# A minibinder on a Dyadobacter META domain

The starting design is a 72-residue helical minibinder that lies across the strands of a META domain-containing protein from an unclassified Dyadobacter.

Target: MKKFFVLLIPAGLLFSCVKEGESKPPAPDPGAQIAGSYKVTTLEIDGKSVLLNDAGICFQLDRFSSQMVTGTMKVTLGKDREPDEILGTMHLSSTGSSGFDLYEHTRKIGSVDKARTLLISVFYKGQAIQIAARKD

Starting design: QEESFFFSFLNNKQNRALFKLQLIFLINSNDDPEEILELAERFFPDYDDDYKKYYYSWIRRYEKYLKKKKKK

Predicted starting complex, target first:
């Protein structure tokens, strides 16, 4: 009788903590794979690109879930840091070959290729804005 | 396509991140302060006066930096 009480407490907690069907160890996930800092290498508006020698632009992606990340845009102009811009949450969809598409609701806004190159393509106030960024 | 999904989900009507990108593009693509201001006014009709003041001060700060580079 006393033996089953001791086993009940530690064994019950162990079984509750490690439920085989439901609490499997986390697998590698898309949110964790693409999380990180991406330094912008290309900024293009309406098919025209510019050199960013005087501007540093980075996108910080943070894991929100296995299928979602949050974004923050960080900017420096020369030696001056600008306030961060919060971008919110994006959904991930596997491309099947080597990367993920980024979505806001049902619209694709960009992609990440094997968690190394971030591409963003959006339309804003009459202009097509395209960005390429590389993970640090 | 005229949808701005990236920023309608992330922000309200006024998207500071996208405006910063547009402004960085203008400043780095033009050396003429009058052309920069003319193009910036094209983007500013959709913002209230407080946002316009913020962006004008931003243009003037960066424009001064560009003028210093030209004097060399």
């Amino acid at each position: 009788m006393k033996k089953f009480f001791v086993l009940l407490i530690p064994a019950g907690l162990l079984f509750s903590c490690v439920k085989e069907g439901e609490s499997k160890p986390p697998a590698p996930d898309p949110g964790a794979q693409i999380a990180g800092s991406y330094k912008v290498t290309t900024l293009e508006i309406d098919g025209k690109s510019v050199l960013l020698n005087d501007a540093g632009i980075c996108f910080q992606l943070d894991r929100f879930s296995s299928q979602m990340v949050t974004g923050t845009m960080k900017v420096t102009l020369g030696k001056d840091r600008e306030p961060d811009e919060i971008l919110g949450t994006m959904h991930l969809s596997s491309t099947g070959s080597s990367g993920f598409d980024l979505y806001e609701h049902t619209r694709k806004i960009g992609s990440v290729d094997k968690a190394r190159t971030l591409l963003i393509s959006v339309f804003y106030k009459g202009q097509a804005i395209q960005i390429a960024a590389r993970k640090d | 396509q005229e949808e701005s999904f990236f920023f309608s989900f992330l922000n309200n009507k006024q998207n500071r991140a996208l405006f910063k990108l547009q402004l960085i593009f203008l400043i780095n693509s033009n050396d003429d302060p009058e052309e920069i201001l003319e193009l910036a006014e094209r983007f500013f009709p959709d913002y209230d006066d407080d946002y316009k003041k913020y962006y004008y001060s931003w243009i003037r700060r960066y424009e001064k930096y560009l003028k210093k580079k030209k004097k060399k």

The binder's N-terminal loop sets F6 and F7 against the target's L87 and V122. Helix 1 lays L18, L21 and I24 on a largely hydrophobic surface, while helix 3 reaches the target's D54, L77 and E82. Every structure and binding effect here, however believable, is computed and not measured. Mutations are always in the binder, and the residues they are said to contact are the target's.

## The loops and helix 1

Round 1 makes E2Y/D46W/Y47W. E2 grazes F123, D46 grazes K125, and Y47 rests on K125. Predicted affinity holds about level, so the start remains the working design. Y2 reaches R107 and W46 covers Y124 and K125, but W47 has no stable partner and the binder's N15 leaves Y124. Gains and losses may cancel.

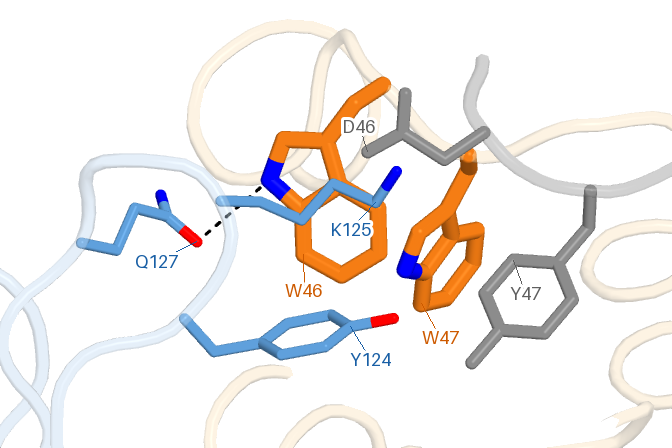
D46W/Y47W near the target's Y124, K125 and Q127, with the old binder overlaid on the new pose, old side chains gray, new ones orange and target residues blue. Dashes in these pictures mark polar contacts in a single prediction; the text goes by what most predictions agree on, which may be fewer bonds.

Round 2 tries F6V/F7Y/L21F. Both phenylalanines touch L87 and V122, and L21 sits on L43, I57 and M73. Predicted affinity falls sharply, and no reliable binding mode emerges. Valine may underfill the loop's site, or a ring may crowd position 21.

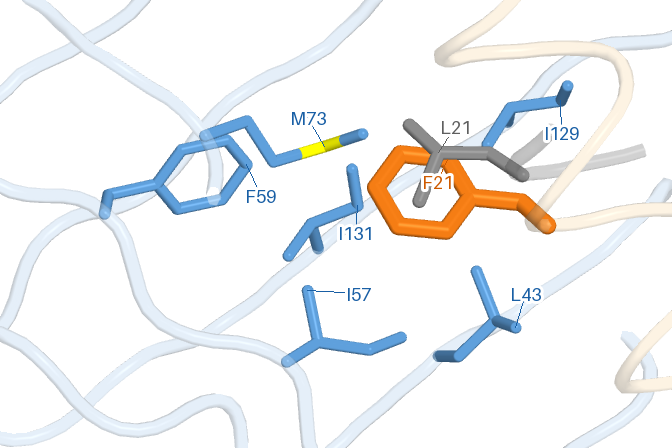
L21F among the target's L43, I57 and M73.

In round 3, L21M/I24L/Y47K alters the same leucine, a neighbor touching I57 and V75, and the tyrosine on K125. The variant comes out far behind in the prediction, with its placement uncertain. Both helix mutations stay hydrophobic, so shape may matter, though K47 could also repel K125.

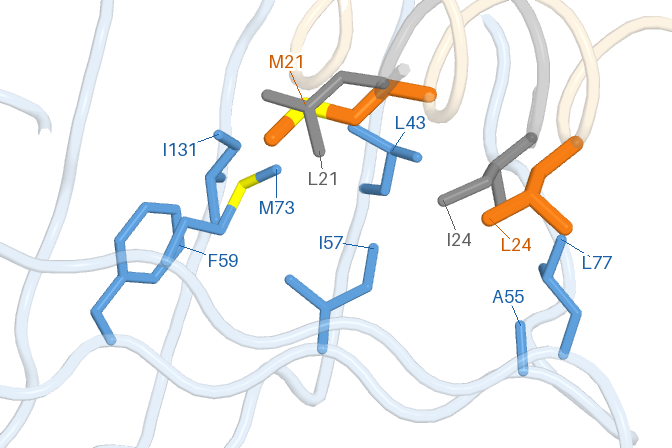
L21M/I24L near the target's L43, I57 and M73.

Round 4 introduces E3D/F5Y/F9I. E3 brushes R107 and F123, F5 lies on E104 and R107, and F9 has no lasting contact. The modelled interface is about as good as before, and the mutations are not kept. D3 hydrogen-bonds to R107 and K125, Y5 stays on E104, and I9 skims H105. The added bonds bring no evident benefit.

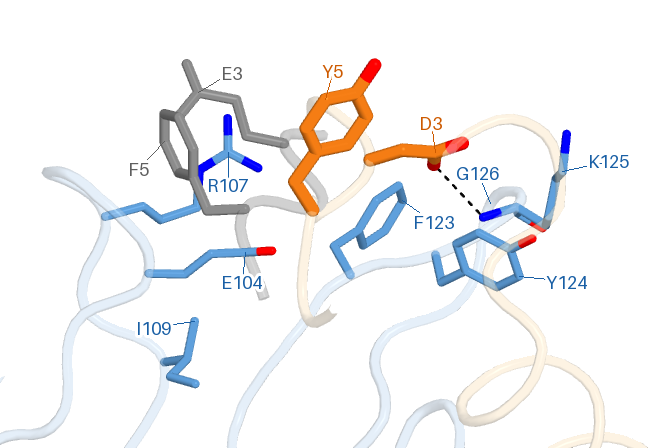
F5Y/E3D beside the target's E104, R107 and K125.

Round 5 tests A17G/L18M/K20E. A17 and K20 touch M73 and E85, with K20 forming a salt bridge to the latter, while L18 meets V122, Y124 and I129. The set is computed to be strongly unfavorable and yields no dependable pose. E20 would face an acidic patch, and glycine may loosen the helix.

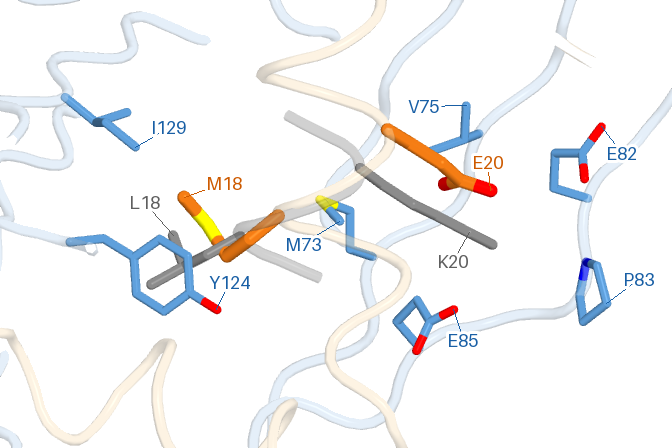
K20E/L18M with the target's E82, E85 and Y124.

## Helix 3 and the strand around E104

Round 6 makes F7K/F43K/Y65F. F7 contacts L87, V122 and E104, F43 hardly reaches Q127, and Y65 rests on D54. Predicted affinity rises, and this becomes the working design. The pose shifts, with F65 settling on N53, A55, L77 and G78 while K7 and K43 touch only lightly. The binder's F9 now meets L87, and its S8 and L10 engage E104. Either the rearranged loop or the less polar ring at 65 could explain the gain.

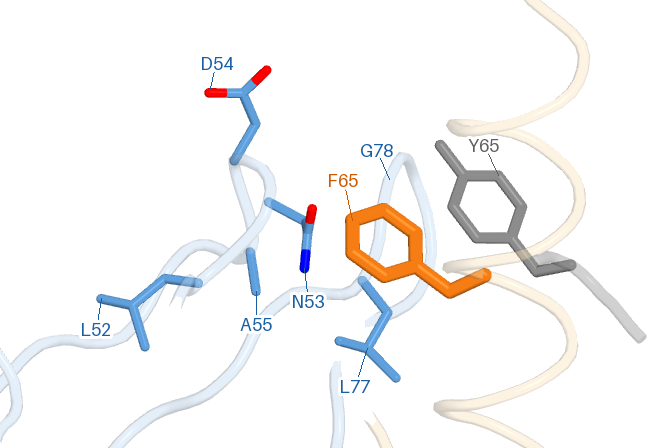
Y65F beside the target's N53, A55, L77 and G78.

Round 7 applies F5G/F9L/R16K. F5 now lacks a stable partner, F9 covers L87, I109 and I120 and bonds through its backbone to E104, and R16 lies on E85. The modelled interface deteriorates greatly. G5 remains free, L9 keeps only I109, and K16 scarcely reaches E85. The binder's K20 also loses a salt bridge to E82, so the harm may be spread over several sites.

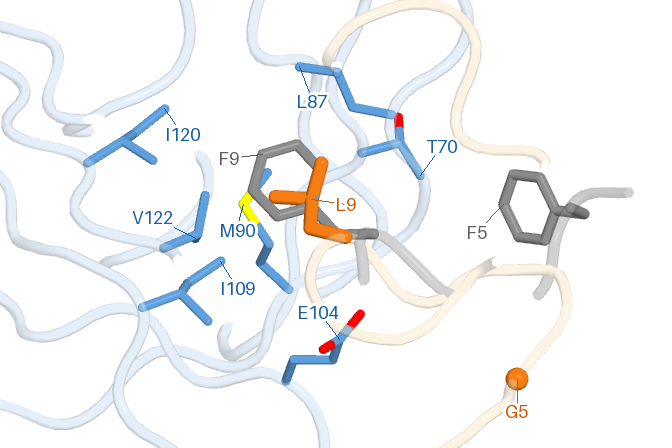
F9L/F5G near the target's L87, E104 and I109.

Next, round 8 tries L10Y/F19W/F25V. L10 contacts E104, R107, I109 and V122, F19 brushes Y124 and K125, and F25 covers I45, K48 and V50. Predicted affinity drops steeply, leaving no trustworthy pose. Tyrosine may be too large for the site L10 fills, although its effect is not isolated.

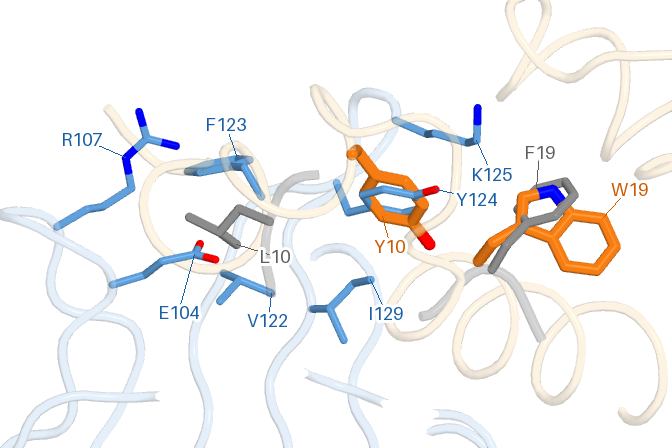
L10Y/F19W overlaid on the earlier pose, near the target's E104, V122 and Y124.

Round 9 combines F9I/Q22A/F65H. Besides F9 on L87 and F65 on L77, it changes Q22, which hydrogen-bonds to Q127 and the backbone of Y124. The prediction puts it far behind and cannot place it securely. Alanine cannot make those bonds, and histidine may suit the L77 patch poorly.

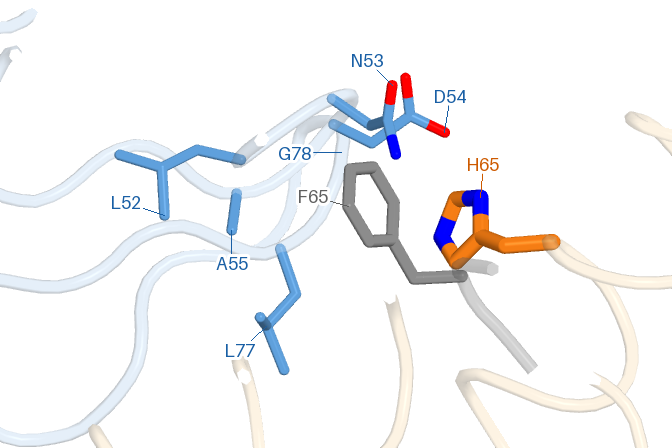
F65H beside the target's N53, A55 and L77.

## The surfaces around Y124 and L77

Round 10 makes F9A/L18Y/F65Y, replacing residues that rest on L87, V122 and L77, respectively. Predicted affinity falls. In a shifted pose, A9 loses its contacts, Y18 gives up V122 for K125 and a hydrogen bond to Q127, and Y65 trades N53, A55 and L77 for D54. Reduced hydrophobic packing is a plausible cause.

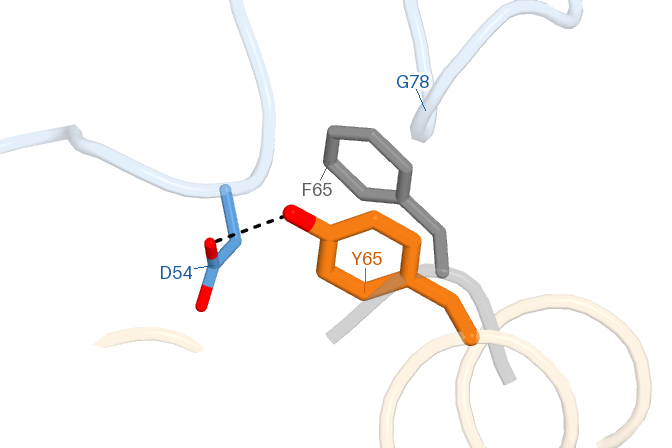
F65Y near the target's D54 and G78, with the old binder overlaid on the new pose.

Round 11 tests F5E/L18Y/N28S. F5 is unengaged, L18 sits on V122, Y124 and I129, and N28 hydrogen-bonds to L51 and N53. This comes out behind in the prediction. E5 stays free, S28 merely touches V50, and Y18 again swaps V122 for K125 and Q127. The pose moves in both Y18 variants, suggesting that leucine fits better.

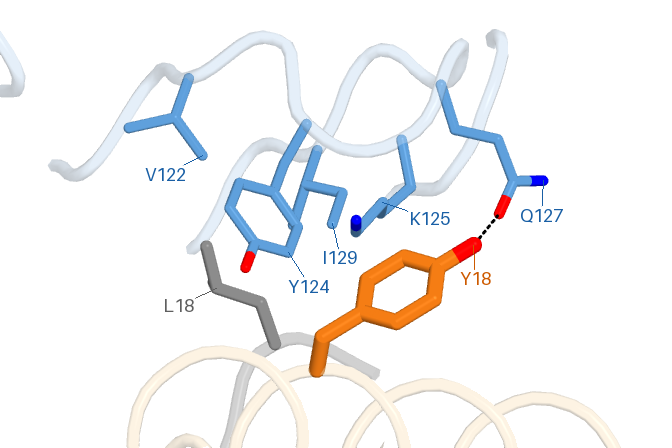
L18Y among the target's V122, Y124, K125 and Q127.

In round 12, F19A/Y54L/Y62F changes a light contact with Y124 and K125, along with tyrosines that hydrogen-bond to E85 and the backbone of L52. The combination is computed to be unfavorable. A19 touches Y124, L54 has no steady partner, and F62 keeps only L77 as the pose shifts. The missing hydroxyls may have helped position helix 3.

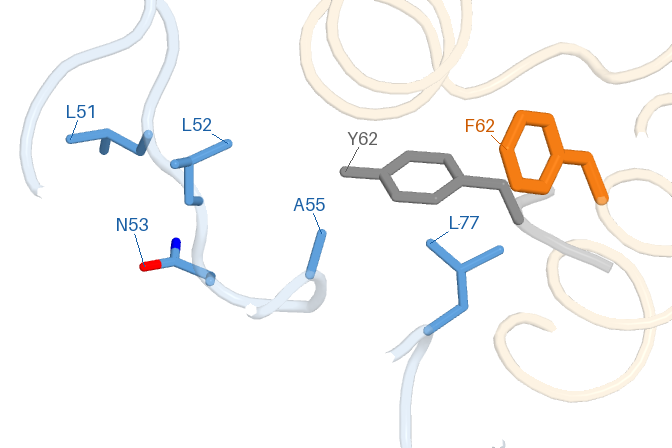
Y62F near the target's L52, N53 and L77.

## The N-terminal loop and the acidic patches

Round 13 introduces F5D/F9L/K69L. F5 is free, F9 lies on L87, I109 and I120, and K69 forms a salt bridge with D54. The modelled interface deteriorates badly. The binder moves, neither D5 nor L9 holds a contact, and L69 touches N53 and D54 without the charge pairing. Losing the bridge and the loop's grip may both contribute.

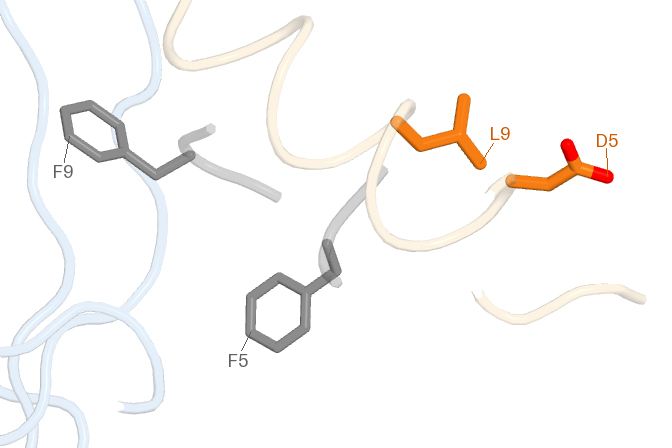
F9L/F5D with the old binder overlaid on the new pose and no target residue close enough to draw.

Round 14 tries F9Y/R16Q/R61H, altering the ring on L87, an arginine on E85 and another bridged to E82. Predicted affinity falls a long way, with no convincing pose. Removing positive charge opposite these glutamates is a likely cost.

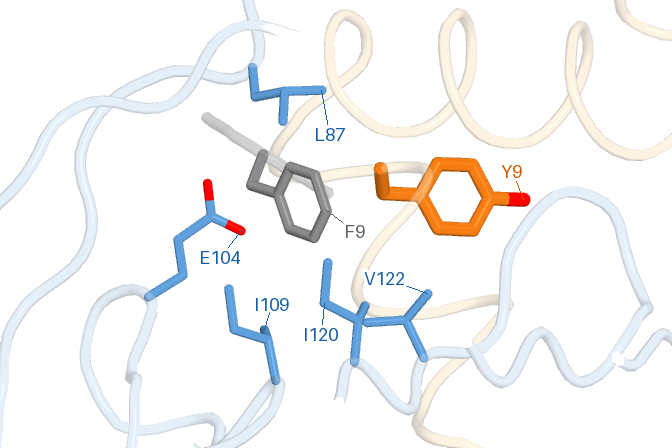
F9Y overlaid on the earlier pose, near the target's L87, I109 and I120.

Round 15 makes E2D/F9L/F25K. E2 has no stable partner, F9 covers L87, I109 and I120, and F25 lies on I45, K48 and V50. The modelled interface improves, making this the working design. D2 stays free, L9 packs against L87 and E104 with its backbone bond intact, and K25 retains I45 and V50. The binder's R16 gains a salt bridge to E85. Since F9L also appears in two much poorer variants, its value seems to depend on the accompanying mutations.

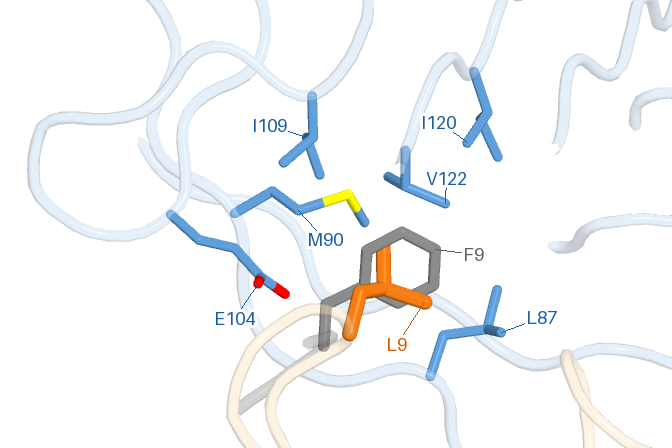
F9L among the target's L87, M90 and E104.

Round 16 applies S4G/P45V/R61Q, whose original residues touch I86, K125 and E82, respectively. The set is computed to be highly unfavorable, and its pose is unresolved. Glutamine cannot keep the salt bridge to E82, and both loops may become more flexible.

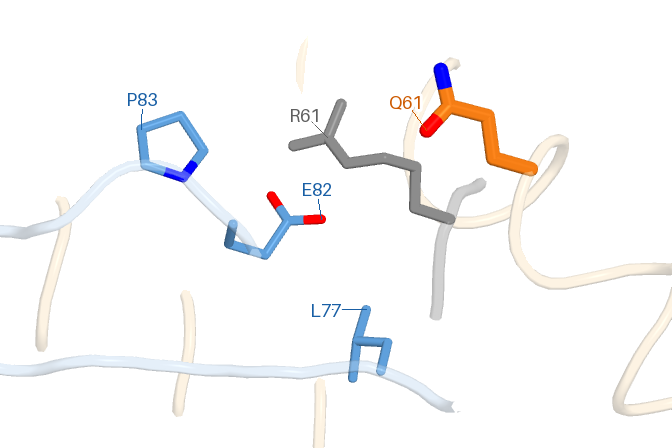
R61Q near the target's L77, E82 and P83.

Round 17 tests K7E/R16Y/Y47R. K7 now rests on I86 and pairs backbones with T89, R16 bridges to E85, and Y47 grazes K125. The variant finishes far behind in the prediction, without a credible placement. Y16 would forfeit the bridge, and R47 could put like charge near K125.

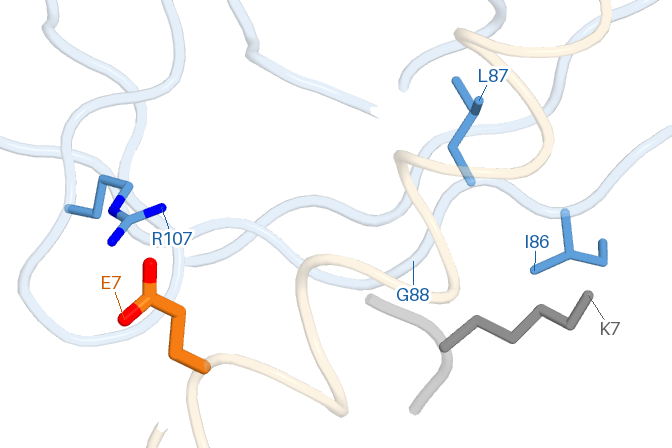
K7E overlaid on the earlier pose, beside the target's I86, L87 and G88.

In round 18, N12S/L21V/R61F replaces an asparagine whose backbone bonds to Y124, the leucine on I57 and M73, and the arginine paired with E82. Predicted affinity plunges, and no pose is well supported. Valine may be too short for the hydrophobic site, while phenylalanine offers E82 no charge.

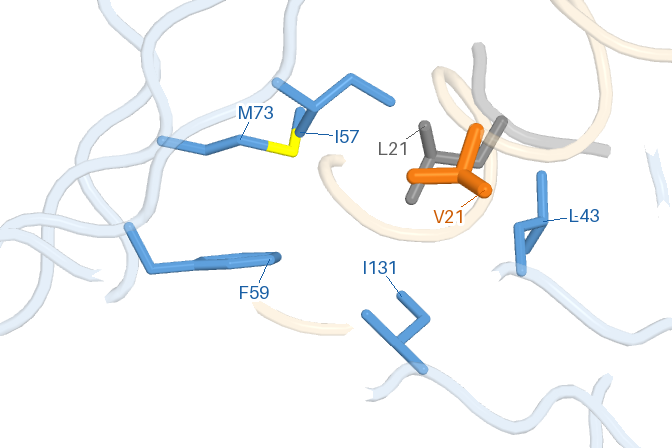
L21V among the target's L43, I57 and M73.

Round 19 makes F44W/R61P/K69Q. F44 touches K125 and Q127, while R61 and K69 bridge to E82 and D54. The modelled interface deteriorates severely, with no reliable pose. Both bridges would disappear, and proline probably disrupts helix 3.

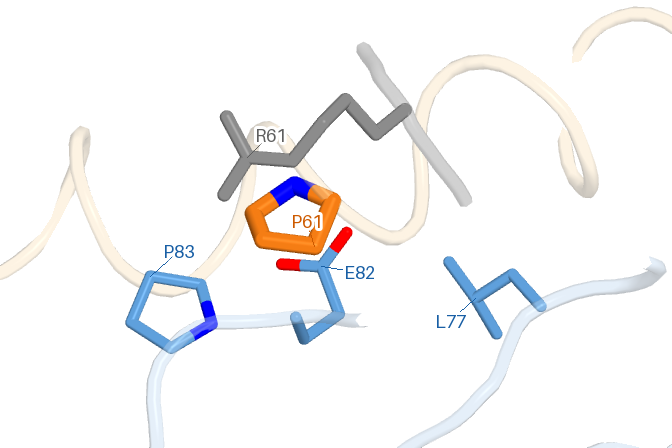
R61P overlaid on the earlier pose, near the target's L77, E82 and P83.

## The whole interface

The best design comes from round 15 and carries E2D/F7K/F9L/F25K/F43K/Y65F. It comes out far ahead of the start in the prediction, with a confidently modelled interface.

Final design: QDESFFKSLLNNKQNRALFKLQLIKLINSNDDPEEILELAERKFPDYDDDYKKYYYSWIRRYEKFLKKKKKK

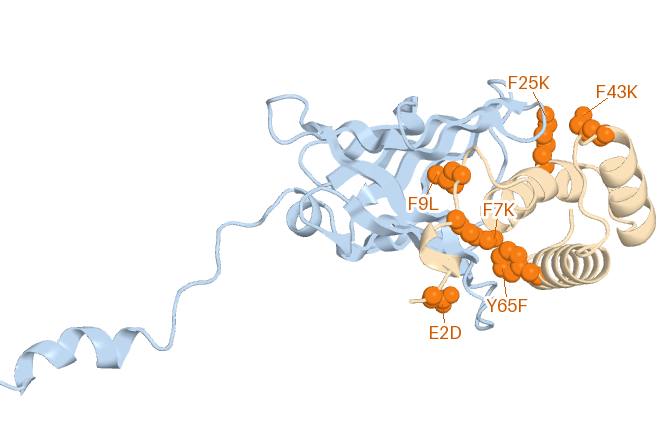
The final complex, with the target pale blue, the binder pale orange and the side chains that differ from the start as orange spheres.

The predictions favor the following features, though no mutation is tested alone. The target's hydrophobic strands appear to want leucines at binder positions 18 and 21, against V122/I129 and I57/M73. Binder positions 9 and 10 supply hydrophobic packing on L87 and I109 and backbone bonds to E104. Phenylalanine at 65 suits the target's A55/L77 patch, whereas position 25 can take lysine.

Around that core, the target's E82, E85 and D54 favor positive partners, supplied by the binder's R16, K20, R61 and K69. The binder's Q22, N28, Y54 and Y62 add hydrogen bonds worth preserving. The predictions argue against reshaping position 21, placing tyrosine at 18, or removing those basic side chains, and adding aromatic bulk to the loop beside the target's K125 shows no computed benefit.